# Designing a minibinder against a Gilvimarinus LprI-like protein

A tryptophan on a strand is the landmark of this site, which also holds smaller nonpolar side chains and several acidic ones. The target is a lysozyme inhibitor LprI-like N-terminal domain-containing protein from Gilvimarinus, or possibly one domain of it.

Target sequence: MTLPALAMHPSWDVNGDGVNDCENNGSCDHTIDYTKPRPVSDPPSPSFSCAGERLSSAEQAICETPDLARLDLALHDSFQTLLRRLDDDAFTSHLRAVQRGWIKGRDECWKSPPINECVASEYAERLDALQQTAVQIEQARHVTAVCEQVPDLALTLRFYSSQPAVATVLWRENASLMYRESTSPPLYRGADTELRAQGDEFIISGVEADTPLHCWPIEALEK

Starting binder: PPVYKDEAGFKDFMKRLRKVEEELIEEAAEKGDSSEEIEEIREQFAELMEKREKHYEERRKEEQ

The predicted pose of the binder on its target:
């Protein structure tokens, strides 16, 4: 049980003798309540809890280093801002998975001493990558696919120039993520879905029953 | 394999396409898209429908 003591804050005990240091020399400001914690600039906490016994060495370095904790907060805020602007649940899930993978890579910084420099570099690179991701989201190609076999069904396609390149398809209440496997001709594959370009058509599988759909794009012009 | 086998089926297919066009234009208007953006949707559907009509007519001639 480590409850903050409210009786006397250590900052008021400059010489560490357990006594308010201003009482013996007559310099106390008697309008100040020395029994309350002074408003000091606390070191920032990162976006994760530092109160665990299971912290990686990278996480411990972040908890102990205010500049790294500030980088972590900045990166966390950037990532959350990115997700709030994104209107694509399949791509959101993809970005969350990429972020979890990045965290695992950051936690390998013990292999690259000094650890604080490795962690700082990982955060700088990730912040740059998130800025690139924001551009990729803004510049994503948005296509409505209208399909011959189901002319009453419009599919929403979004193409992201991420690494790897990704497409998402939304239909009815379903969504699927696909990775680009080829550029000539364009081919995207997910777990149960496939999209390939064929001339000015898209052939889309795994969306509506077992039959591939022959679809035509209707492009969105502006955001 | 063709999804429509006769002219009545083709006309129904085209009617369904026009319905989707109307729905997309309504959505674009609700989002505040400009009249230029909405006209581009109409132009893309017009091009699509023209290509489908040509394709259907070519198929009909070959089946004579």
């Amino acid at each position: 049980m480590t409850l903050p003591a409210l009786a006397m804050h250590p900052s008021w005990d400059v010489n560490g003798d357990g006594v308010n240091d201003c009482e013996n020399n007559g310099s106390c400001d008697h309008t100040i309540d020395y029994t309350k914690p002074r408003p000091v600039s606390d070191p920032p906490s990162p976006s994760f809890s530092c109160a665990g016994e299971r912290l990686s060495s990278a996480e411990q370095a972040i908890c102990e280093t205010p500049d790294l904790a500030r980088l972590d907060l900045a990166l966390h805020d950037s990532f959350q801002t990115l997700l709030r602007r994104l209107d694509d649940d399949a791509f959101t899930s993809h970005l969350r998975a990429v972020q979890r993978g990045w965290i695992k890579g950051r936690d390998e910084c013990w292999k690259s001493p000094p650890i604080n420099e490795c962690v700082a570099s990982e955060y700088a690179e990730r912040l740059d990558a998130l800025q690139q991701t924001a551009v990729q989201i803004e510049q994503a190609r948005h296509v409505t696919a209208v399909c011959e076999q189901v002319p009453d069904l419009a599919l929403t396609l979004r193409f992201y120039s991420s690494q790897p390149a990704v497409a998402t398809v939304l239909w009815r209440e379903n969504a699927s993520l696909m990775y680009r496997e080829s550029t000539s001709p364009p081919l995207y594959r997910g777990a149960d879905t496939e999209l390939r370009a064929q001339g000015d058509e898209f052939i889309i599988s795994g969306v509506e029953a077992d039959t591939p759909l022959h679809c035509w794009p209707i492009e969105a012009l502006e955001k | 394999p063709p999804v429509y086998k006769d002219e009545a089926g083709f006309k129904d297919f085209m009617k369904r396409l026009r319905k989707v066009e109307e729905e997309l234009i309504e959505e674009a208007a609700e989002k505040g898209d400009s009249s230029e953006e909405i006209e581009e949707i109409r132009e893309q559907f017009a091009e699509l429908m023209e290509k489908r009509e040509k394709h259907y007519e070519e198929r009909r001639k070959e089946e004579q």

The binder has 64 residues, so any residue numbered higher belongs to the target. Every structure and effect described here is computed, not measured. Each trial edits the incumbent, the best design so far.

Trial 1. Problem: The binder's loop residue V3 touches the target's E148 and Q149, and V20 in helix 1 touches D152. Are V3A and T in place of V20 (V20T) predicted to weaken or strengthen the grip? Solution: Strengthen it greatly, and both edits carry forward. A3 keeps the E148 contact, while T20 hydrogen-bonds to the backbone of P151. Elsewhere, Y4 hydrogen-bonds to E148, L17 meets V146 and L24 reaches A154, though E40 leaves L221. Threonine's hydroxyl plausibly helps seat the helix, but neither edit is tested alone.

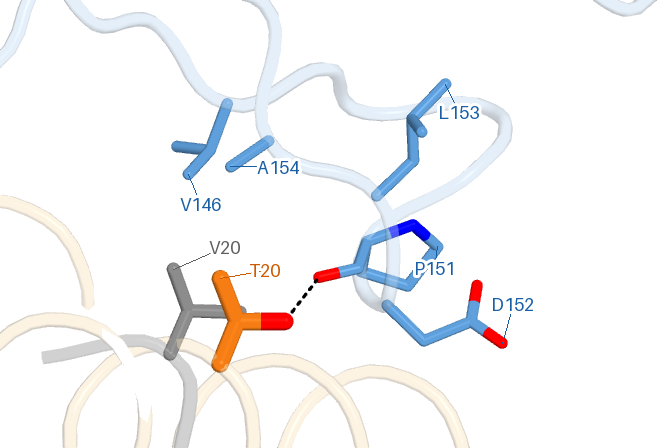
V20T near the target's P151 and D152, with the old side chain gray, the new one orange and target residues blue. The close-ups each come from a single predicted structure, whose polar contacts are dashed; the text goes by what most predictions agree on, which may be fewer bonds.

Trial 2. Problem: L24 in helix 1 rests against T144, A154 and L221, and L48 in helix 2 against W216. How do L24E and L48M affect predicted binding? Solution: Very negatively. No reliable binding arrangement emerges. A carboxylate in a largely nonpolar patch is probably costly, although the more flexible methionine may contribute.

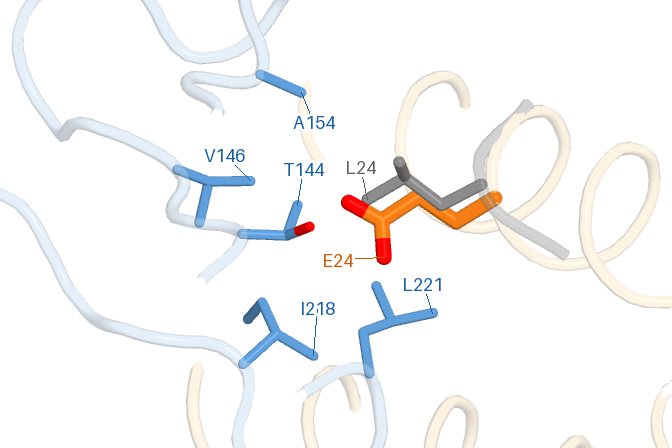
L24E overlaid on the earlier pose, near the target's T144, A154 and L221.

Trial 3. Problem: The loop's Y4 hydrogen-bonds to E148, while E40 in helix 2 grazes A220. How does modelled binding shift, if at all, with Y4F and E40Q? Solution: It shifts downward. Q40 reaches L221, but F4 has no lasting contact, and both L24 and I41 lose packing. The missing hydroxyl or the looser helices could be responsible.

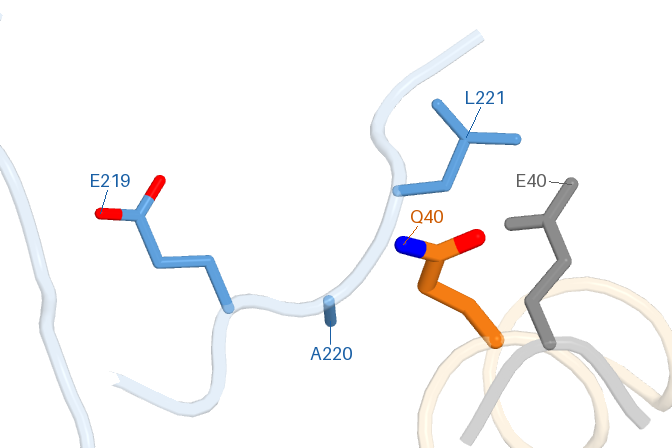
E40Q beside the target's E219, A220 and L221.

Trial 4. Problem: Q44 in helix 2 touches I218 and hydrogen-bonds to the backbone of E219 and A220, while L48 lies on W216. Are Q44K and L48F likely to strengthen binding? Solution: No, the prediction is much weaker. K44 makes a backbone hydrogen bond to W216, and F48 spreads across V146, E148 and W216. The original hydrogen bonds disappear, however, and I41 leaves A220 and L221. The new contacts apparently cannot repay those losses.

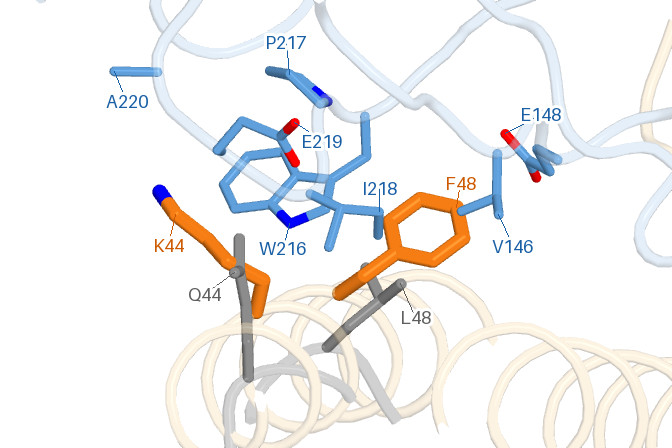
Q44K and L48F with the target's V146, W216, I218 and E219.

Trial 5. Problem: A3 touches E148, while R52 in helix 2 forms a salt bridge with E148 and leans on W216. Is predicted binding preserved, improved or reduced following A3K and R52N? Solution: Reduced. K3 now pairs with E148, but the short N52 only brushes W216. Y4's hydrogen bond and some helix 1 packing also go, so the cost may be spread across the interface.

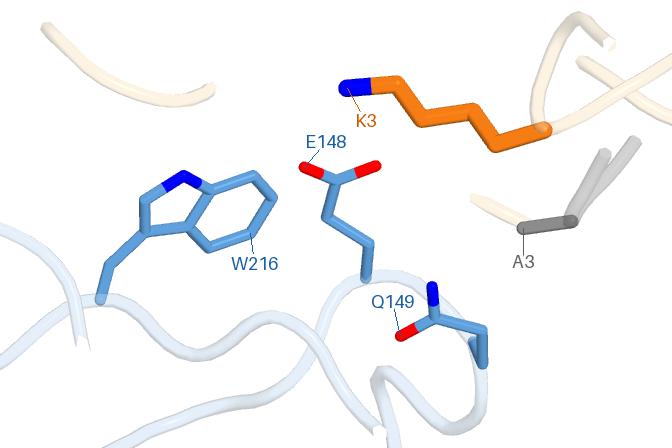
A3K with the target's E148, Q149 and W216.

Trial 6. Problem: F13 in helix 1 covers E148 and P151, and Q44 holds the backbone of E219 and A220. Do F13M and Q44H weaken predicted binding? Solution: Yes, severely. The binder can no longer be placed with confidence. Methionine may miss the ring's broad contact, or histidine may be unable to reproduce glutamine's hydrogen bonds.

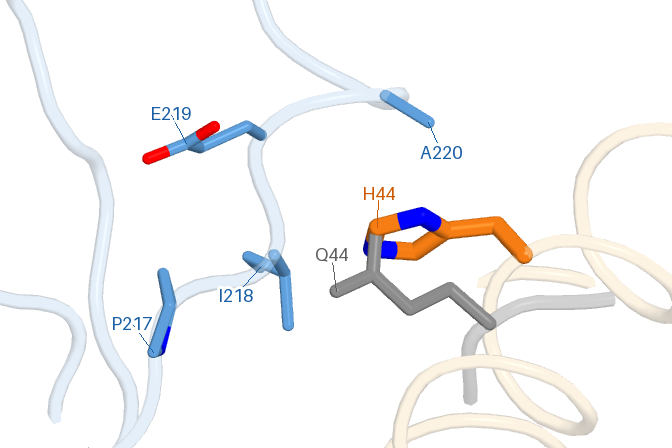
Q44H beside the target's I218, E219 and A220.

Trial 7. Problem: Y4 lies against E148 and hydrogen-bonds to it, and L48 contacts W216. Would Y4G and L48V loosen or tighten the modelled grip? Solution: Loosen it considerably. V48 still meets W216, but both G4 and A3 lose hold of E148. Glycine probably makes the loop more mobile, and valine may cover the tryptophan less well.

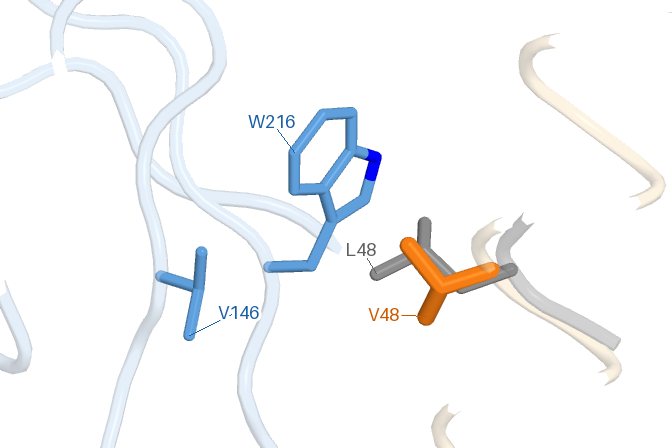
L48V with the target's V146 and W216.

Trial 8. Problem: In helix 1, R16 lies along P151 and forms a salt bridge with D152, while A28 has no regular target partner. How is computed binding affected by R16K and A28I? Solution: It isn't, really, and the incumbent stays. K16 touches P151 and D152 without the bridge, and I28 remains unengaged. Y4's hydrogen bond and some L24 packing are lost, perhaps offset by E37 reaching A220 and I41 reaching I218.

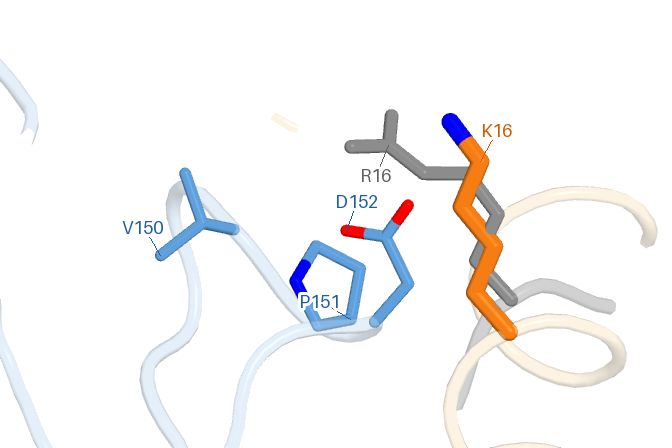
R16K beside the target's V150, P151 and D152.

Trial 9. Problem: M14 in helix 1 makes no consistent target contact, and Q44 bonds to the backbone of E219 and A220. Which way, if any, does predicted binding shift with M14L and Q44E? Solution: Upward, and both edits join the incumbent. E44 keeps those hydrogen bonds despite the like charge of E219 nearby, and L14 stays off the target. The contacts do not explain the gain. Glutamate might accept stronger hydrogen bonds, or leucine might steady the binder's fold.

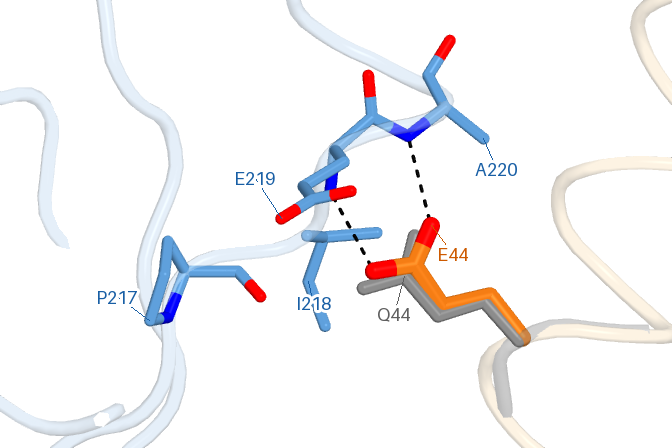
Q44E beside the target's I218, E219 and A220.

Trial 10. Problem: L17 in helix 1 sits against V146 and P151, and I41 in helix 2 against A220 and L221. Are L17F and I41L likely to strengthen binding? Solution: No, it is expected to be far weaker. The binder changes position: F17 finds no stable partner, L41 meets R100, and F45 leaves V146. The larger ring may not fit, or the altered branching at position 41 may unsettle the packing.

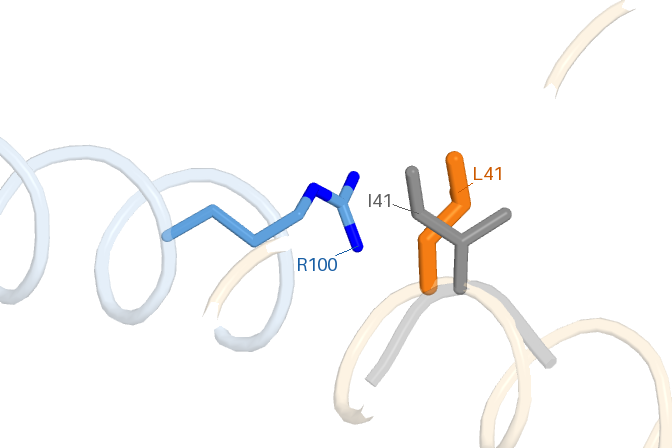
I41L and the target's R100, with the old binder overlaid on the new pose.

Trial 11. Problem: The binder's loop residue D33 has no persistent target contact, while R52 pairs with E148 and touches W216. Do D33F and R52Q preserve, improve or reduce modelled binding? Solution: They preserve it, and neither is adopted. F33 reaches L221 and K223, and Q52 stays on W216, but the salt bridge and Y4's contacts with E148 vanish. Either those interactions are dispensable or the new packing compensates.

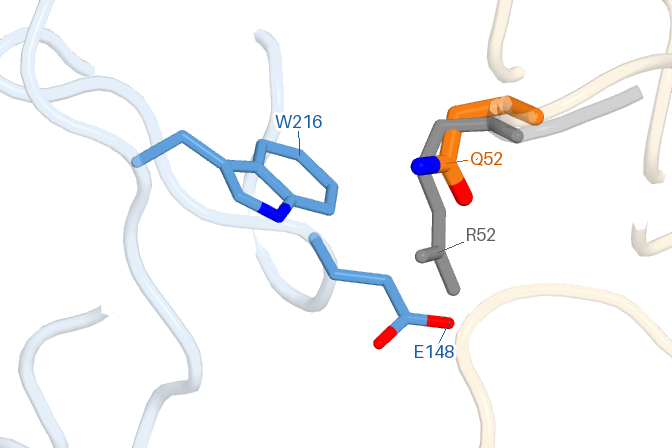
R52Q with the target's E148 and W216.

Trial 12. Problem: Y4 hydrogen-bonds to E148, and R16 contacts P151 and pairs with D152. Do Y4Q and R16I weaken computed binding? Solution: Yes, sharply. No dependable complex is predicted, so the reason is uncertain. Removing an aromatic ring and a positive charge together may leave too little to hold this acidic target loop.

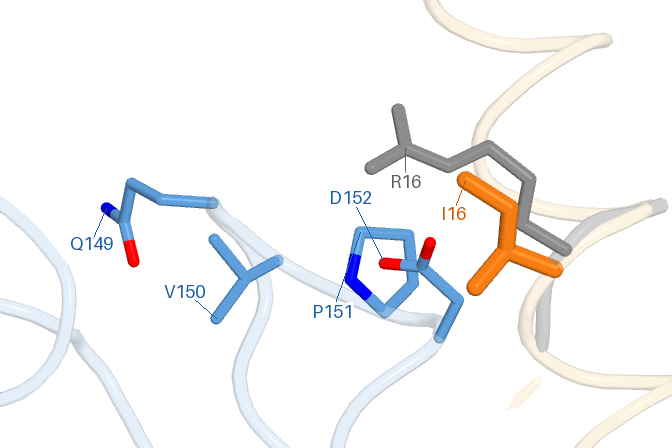
R16I overlaid on the earlier pose, near the target's P151 and D152.

Trial 13. Problem: F45 in helix 2 covers V146 and I218, and R52 engages E148 and W216. Would F45T and R52Y weaken or strengthen the predicted grip? Solution: Weaken it greatly. T45 loses steady contact, and Y52 touches E148 but leaves W216. Since trial 11 tolerates losing the salt bridge, lost nonpolar packing seems the likelier cause.

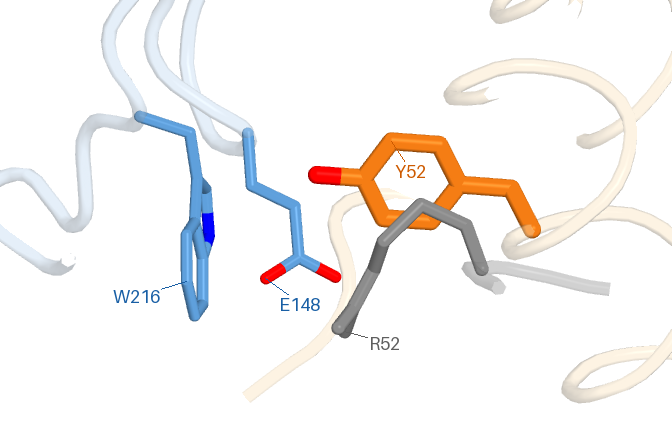
R52Y with the target's E148 and W216.

Trial 14. Problem: R16 pairs with D152, and E44 bonds to the backbone of E219 and A220. How do R16S and E44K affect expected binding? Solution: Very negatively. Both new residues still touch the target, but the salt bridge and hydrogen bonds are gone, and L24 and I41 leave L221. As in trial 4, lysine seems a poor match for this backbone, despite the acidic E219 nearby, though serine may share the cost.

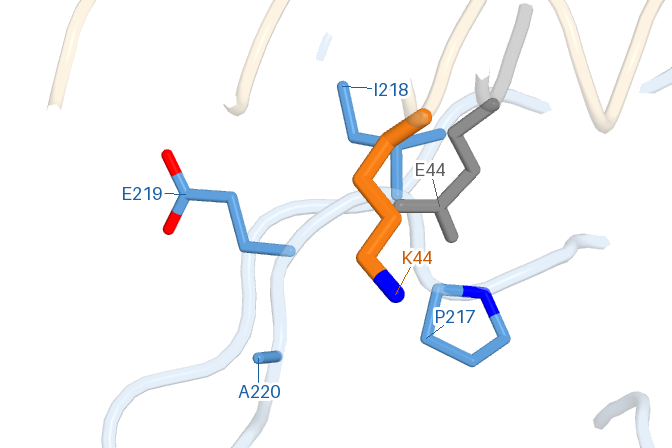
E44K beside the target's I218, E219 and A220.

Trial 15. Problem: Y4 engages E148, and F45 rests on V146 and I218. How does predicted binding shift, if at all, with Y4D and F45E? Solution: Far downward, with no trustworthy placement of the binder. D4 would probably repel E148, while E45 would press a charge against nonpolar side chains.

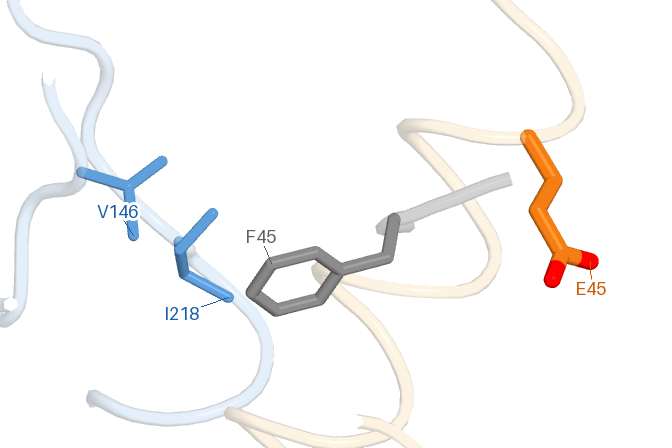
F45E overlaid on the earlier pose, near the target's V146 and I218.

The best design comes from trial 9. It carries V3A, M14L, V20T and Q44E, has a confidently modelled interface, and is predicted to bind far better than the start.

Final sequence: PPAYKDEAGFKDFLKRLRKTEEELIEEAAEKGDSSEEIEEIREEFAELMEKREKHYEERRKEEQ

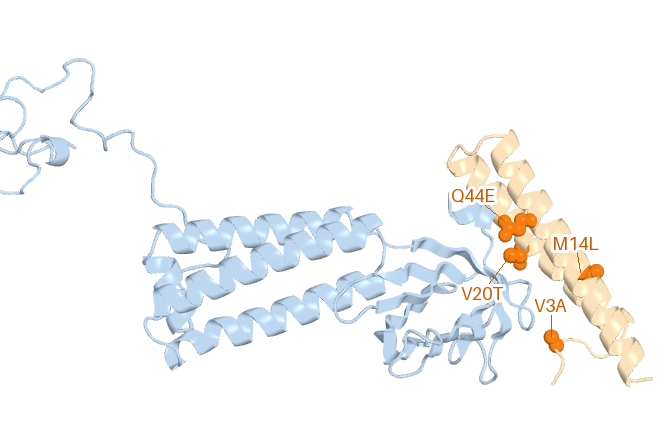
The final complex, with the target pale blue, the binder pale orange and the changed side chains as orange spheres.

The predictions favor a nonpolar binder face: F13 and L17 on the target's P151, F45 on V146 and I218, L48 on W216, and L24 and I41 on L221. Around it they favor hydrogen bonds to the target's backbone, through threonine at binder position 20 and glutamate or glutamine at 44. For the target's acidic loop, they favor alanine at 3, tyrosine at 4 and a long basic residue at 16. At 52, arginine or glutamine reaches W216.

Because edits come in pairs, each preference is an inference. The predictions argue against acids at 24 or 45, lysine or histidine at 44, extra bulk at 17, and removing the rings at 4, 13 or 45.